Researcher: The target is a putative damage-inducible protein, DinB, from Rhodobacterales: MITGAYAREMARYSRWENSQLKGFLKALPDEELTRNQGAFFGSIMGTANHLLWGDWIWISRFDKGPGPGGGIPESVSICAGLSDWLSLRDTIDDRITRWSETLGDDELTGPFSWYSAAKEEEVTKPYAQCIIHMFNHQTHHRGQLHQMLTEAGSDAPVSDLVFLPEDF

The starting design is this minibinder: MKSVREEYKERLKAVRKEADPNSNLYKKIELMLDWLDRVAKGADPKFLKTMYKFYFKNNLSEEDFKKVQ

This is the structural model for those sequences.
Amino acid sequence: MITGAYAREMARYSRWENSQLKGFLKALPDEELTRNQGAFFGSIMGTANHLLWGDWIWISRFDKGPGPGGGIPESVSICAGLSDWLSLRDTIDDRITRWSETLGDDELTGPFSWYSAAKEEEVTKPYAQCIIHMFNHQTHHRGQLHQMLTEAGSDAPVSDLVFLPEDF
Amino acid sequence: MKSVREEYKERLKAVRKEADPNSNLYKKIELMLDWLDRVAKGADPKFLKTMYKFYFKNNLSEEDFKKVQ
């Protein structure tokens, strides 16, 4: 279904998108970041927190490392403000990159299991599907952030993957 | 001079010694110690400090968080 090269390319794209997003978020006043825009997760900061939480919980499953500890309700507030979000975003991006660089093609045809707190049971799915889901989840919420940034009068990240810089 | 990785391991082992083995604090320390063993010895101190802070902040009560700082 996918290769290690796919995962590495999507990790690069994720870093590129997050790098742009950081710039636009830093240019907004805190009041705009926390204003309830009526989005599913309320504010730009809430949606950015949820995006980061999704990456954090999935990478913690994949690399068997430290996870966020909470579920979707807590996701919107995992960072109290932008400064913490910027630092944690960089760290989680680095974990995703490191994981993608160690990922071999053979393991991608097999199953992946994790304990689902939401279902209170172990869940098994194709590993490739889990990886595609993490990156698809990112794209979904970056789409929300694009709209929210535009509504706030900001520019938004270039999302066209085909413009990902070669050296990023 | 001790690396950030070694400093955190020593600190966590000391806290673990006094913690109830069945507690959330003990379990979260165990996971972080295992992860610190798996990171490269030359790992960027900023990377380690950030992950240590946010992991414990989001996984421990405020009382327990203070114990690992």

How does it sit?

Modeller: The structures and outcomes here are all computed, and none is measured. The binder's helix 2 lies against a target loop, around D63 to P66. Its helix 3 reaches that loop too, along with the target's W56 and a helical face running from D84 to R95.

Researcher: The first step is Y55W. The binder's Y55, in helix 3, rests against target P66.

Modeller: That is a large predicted loss, and the model cannot place the binder reliably. Aromatic rings pair well with proline, but tryptophan may be too bulky here.

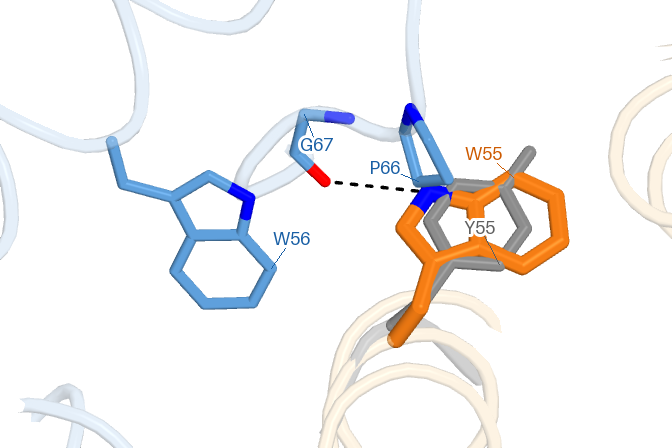
Y55W near target W56, P66 and G67, with the old side chain gray, the new one orange and target residues blue. Only one of the repeated predictions is pictured each time, with dashes for its possible hydrogen bonds; the discussion ignores those that don't recur across predictions.

Researcher: What about E7Q, in helix 1? E7 has no lasting contact with the target.

Modeller: The prediction is essentially unchanged. Q7 also stays clear of the target, so this charge seems to matter little. We keep E7.

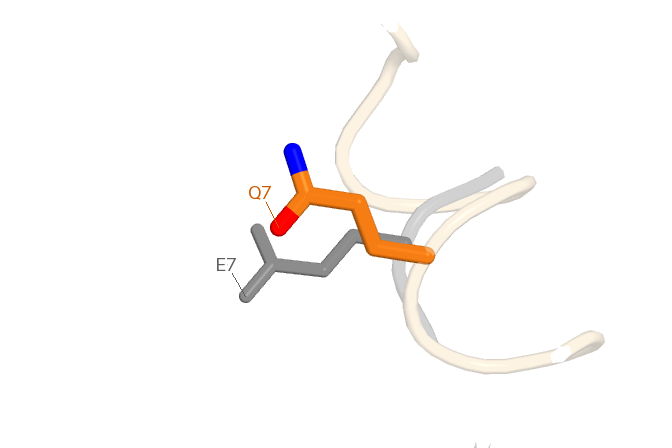
E7Q, with no target residue close enough to draw.

Researcher: M51F? This helix 3 methionine nestles among target W56, P66, T91, I92 and R95.

Modeller: By the model, it is much less likely to bind. F51 keeps W56, P66 and T91 but misses I92 and R95, and neighbouring contacts rearrange. A rigid ring probably fits this space less well than a flexible chain.

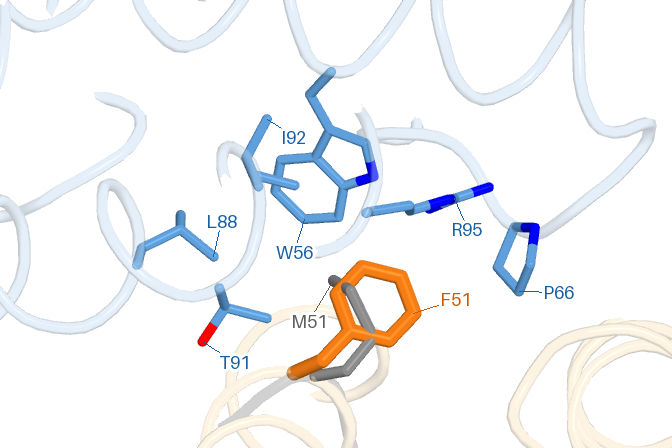
M51F among target W56, P66, L88, T91, I92 and R95.

Researcher: N58A shortens a helix 3 residue that touches target W56.

Modeller: The predicted loss is large, with no dependable placement. Losing that contact might contribute, but the cause is unclear.

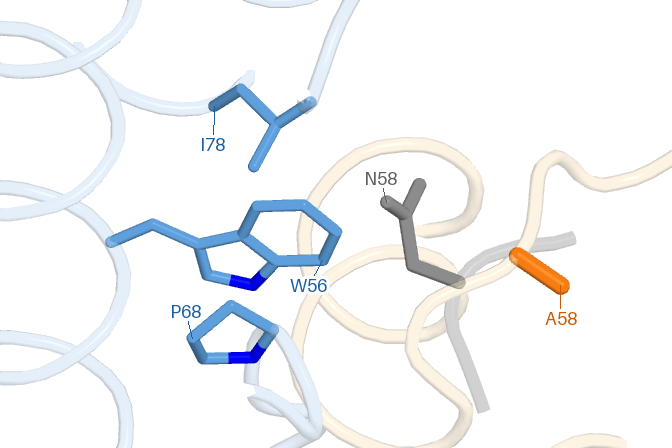
N58A laid onto the earlier pose, near target W56, P68 and I78.

Researcher: In helix 2, L31 leans on target P66. What does L31I do?

Modeller: It makes no real predicted difference. I31 only grazes target G65 and P66, suggesting some latitude at this position. The starting sequence remains the working design.

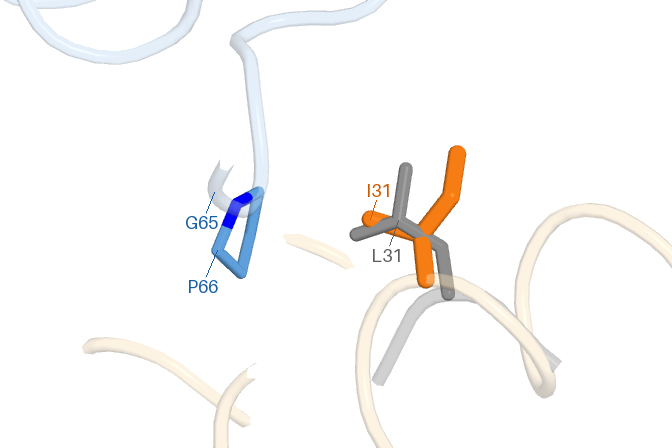
L31I beside target G65 and P66.

Researcher: Now W35F, Y55H and N59Q together. W35 covers target G65 and P66, Y55 meets P66, and N59 hydrogen-bonds to the target's G67 backbone.

Modeller: This variant is far less likely to bind, by the model, and its position is uncertain. All the mutations alter how the binder meets the same loop, so none can be singled out.

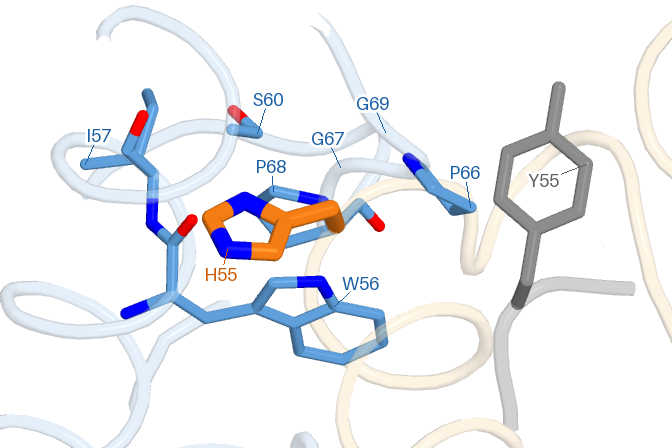
Y55H laid onto the earlier pose, near target W56, S60 and P66 to G69.

Researcher: And K53A, F54Y and Y55L, all in helix 3? K53 forms a salt bridge with target D84, F54 touches D84 and L88, and Y55 touches P66.

Modeller: A large predicted loss follows, without a trustworthy pose. The set removes a charge pair, adds a hydroxyl and drops an aromatic ring, and this step cannot separate their effects.

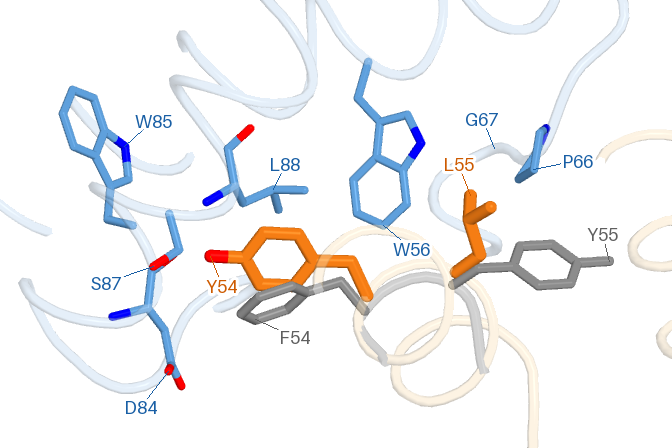
F54Y and Y55L laid onto the earlier pose, near target W56, P66, D84 and L88.

Researcher: Take F54Q alone, replacing the ring that lies against target D84 and L88.

Modeller: The model finds it much less likely to bind. The binder shifts, Q54 retains only L88, and the binder's F47 and M51 lose target R95. A polar amide is probably a poor substitute for a broad hydrophobic ring.

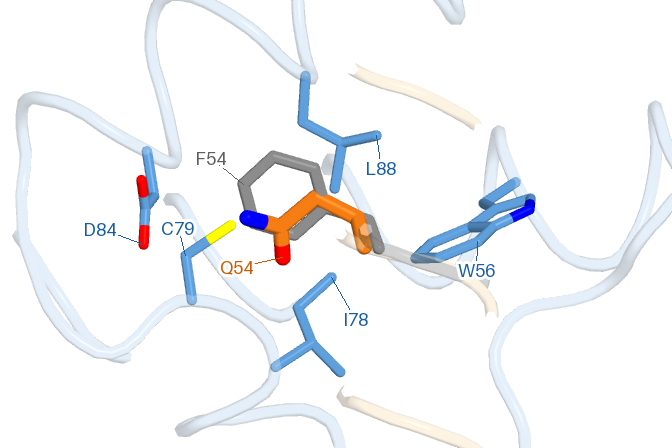
F54Q near target W56, I78, C79, D84 and L88.

Researcher: What about Y55L by itself, at the contact with target P66?

Modeller: It brings a large predicted loss, and no reliable arrangement emerges. With tryptophan also disfavored, the site seems to want tyrosine's particular shape or hydroxyl, beyond mere hydrophobicity.

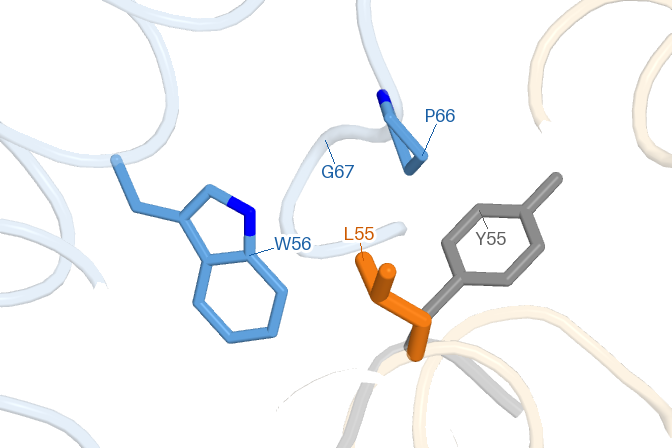
Y55L near target W56, P66 and G67.

Researcher: F47E puts a charge in helix 3, where the ring touches target T91, D94 and R95.

Modeller: That is a predicted gain, and it becomes the working design. E47 keeps T91 and forms a salt bridge with target R98, which may outweigh sitting near the like-charged D94. The binder's L31 gains target G65 and T50 gains L88, while M51 loses R95 and N58 loses W56.

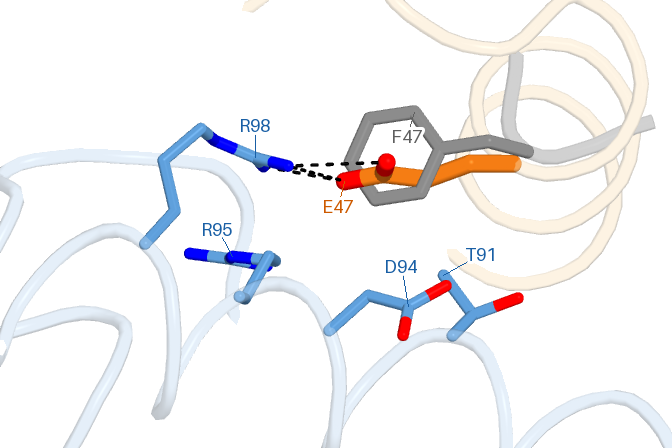
F47E beside target T91, D94, R95 and R98.

Researcher: On that design, consider L31A, R38F and E47A. L31 touches target G65 and P66, R38 hydrogen-bonds to the backbone of target D63 and K64, and E47 pairs with R98.

Modeller: Together they give a large predicted loss, and the model cannot settle on a pose. The side chains behind that packing, hydrogen bonding and charge pairing vanish at once, so their shares are unknown.

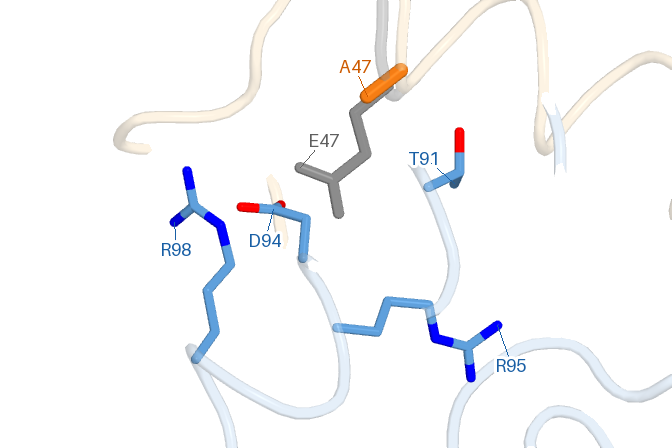
E47A near target T91, D94, R95 and R98.

Researcher: T50V? The threonine, in helix 3, sits against target S87, L88 and T91.

Modeller: It is less likely to bind, by the model. V50 keeps S87 and L88 but loses T91. Valine has nearly the same shape, so threonine's hydroxyl may suit this partly polar surface.

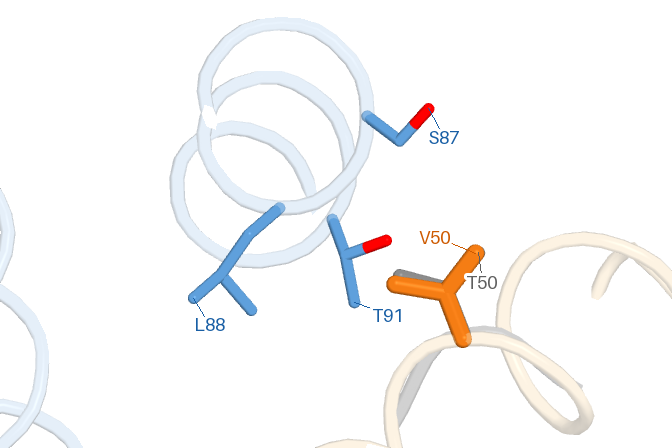
T50V against target S87, L88 and T91.

Researcher: F54K puts a positive charge where the ring meets target D84 and L88.

Modeller: The predicted loss is large, and placement becomes unreliable. Lysine could in principle pair with D84, but, as with glutamine, the missing hydrophobic ring probably matters more.

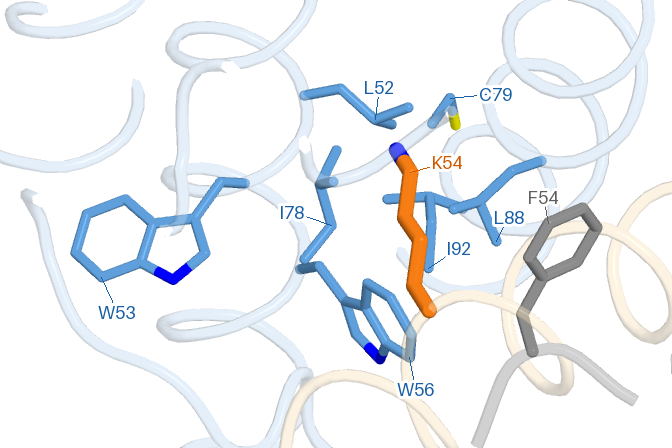
F54K laid onto the earlier pose, near target W53, W56, I78, L88 and I92.

Researcher: T50S keeps the hydroxyl at the contact with target S87, L88 and T91, but removes the methyl.

Modeller: By the model, binding is far less likely. S50 hydrogen-bonds to S87 but gives up the packing, and the binder's E47 slips from target T91 to D94. The position appears to need both threonine's branched bulk and its polarity.

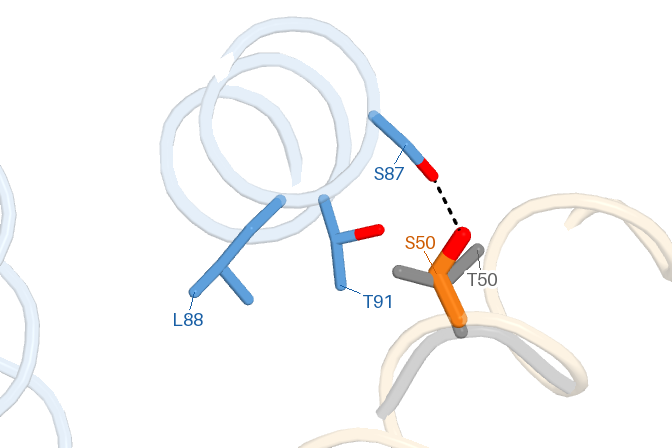
T50S against target S87, L88 and T91.

Researcher: How about L31M, where leucine touches target G65 and P66?

Modeller: The predicted outcome is about level. M31 makes the same contacts, so several sizeable hydrophobic side chains seem acceptable. Leucine stays.

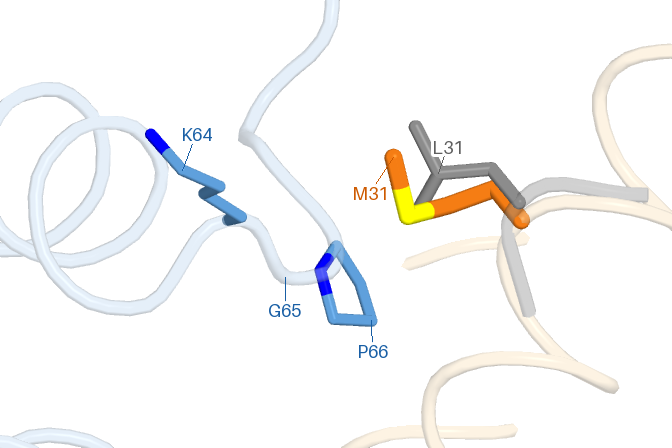
L31M beside target K64, G65 and P66.

Researcher: G42D changes a binder loop residue that has no persistent target contact.

Modeller: This one is more likely to bind, by the model, and joins E47 in the working design. D42 makes no steady contact either, but the binder's W35 gains a hydrogen bond to target D63. The effect may be indirect, through the loop's shape or charge.

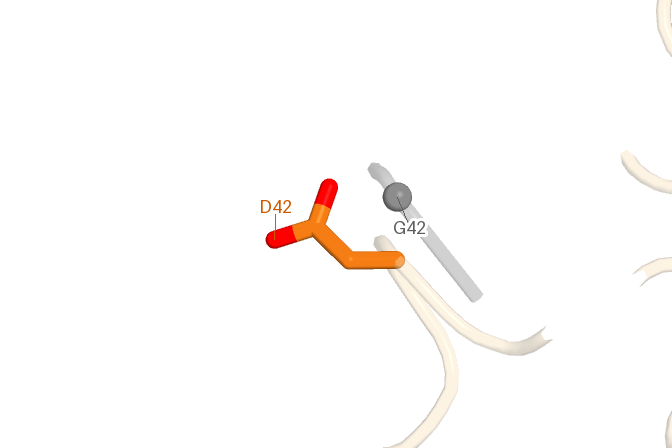
G42D, with no target residue close enough to draw.

Researcher: With D42 present, E47F restores the ring in place of the glutamate that touches target T91 and pairs with R98.

Modeller: There is little predicted change, so E47 stays. F47 again touches T91, D94 and R95. The binder's M51 regains target R95 and N58 regains W56, while W35 loses its bond to D63 and T50 loses L88. These trades may cancel, and glutamate's earlier advantage seems to depend on context.

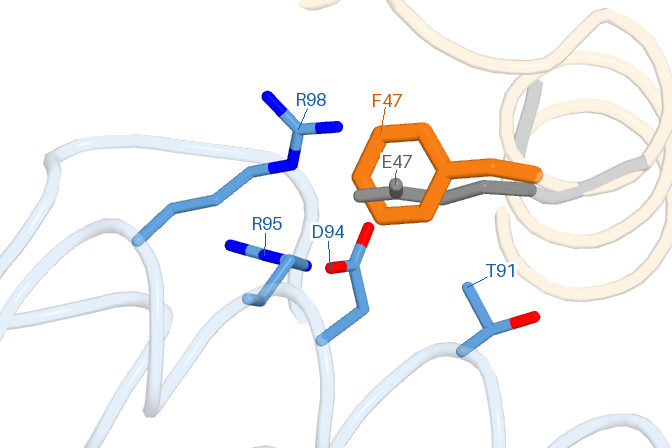
E47F beside target T91, D94, R95 and R98.

Researcher: Consider M32F, V39A and N58G. In helix 2, M32 touches target P66 and V39 touches D63, while N58 now hydrogen-bonds to the target's P68 backbone.

Modeller: The set is a predicted gain and is carried forward. F32 lies against P66, A39 keeps D63 and adds a backbone hydrogen bond to target R98, and G58 just brushes target G69. A ring on proline or a closer approach by helix 2 could help, but no mutation is isolated. Glycine is accepted here although N58A was disfavored, which the contacts do not explain.

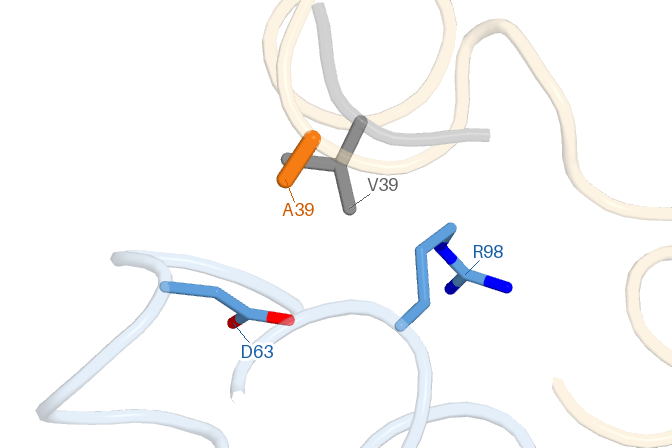
V39A near target D63 and R98.

Researcher: Which design comes out best overall?

Modeller: The one carrying M32F, V39A, G42D, F47E and N58G: MKSVREEYKERLKAVRKEADPNSNLYKKIELFLDWLDRAAKDADPKELKTMYKFYFKGNLSEEDFKKVQ

By the model, it is far more likely to bind than the start, and its interface is confidently predicted.

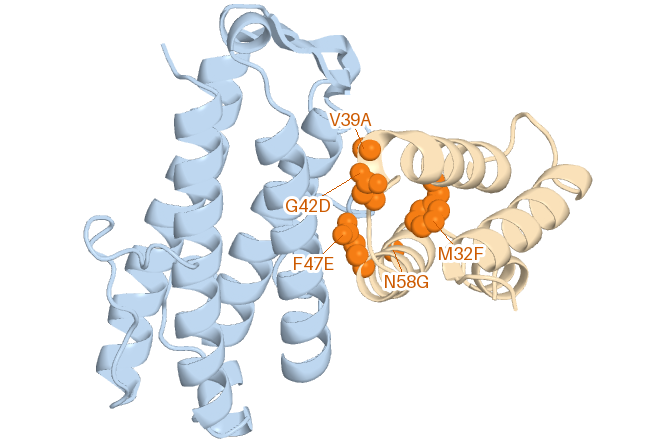
The final complex, with the target pale blue, the binder pale orange and side chains that differ from the start as orange spheres.

Researcher: So what does this target want from a binder?

Modeller: The predictions favor hydrophobic cover around target P66, supplied by the binder's L31, F32, W35, M51 and Y55. Position 31 accepts isoleucine or methionine, but the model prefers flexible methionine at 51 and tyrosine at 55. Against the target's helical face, it favors phenylalanine at 54 and threonine at 50, with either glutamate or phenylalanine workable at 47.

Polar contacts surround that core: binder W35, R38 and N59 bond to the target loop, and K53 pairs with target D84, though none of these residues is changed alone. Aspartate at 42 is favored, apparently indirectly, while F32, A39 and G58 are supported only as a set. The predictions argue against phenylalanine at 51, tryptophan or leucine at 55, glutamine or lysine at 54, valine or serine at 50, and alanine at 58.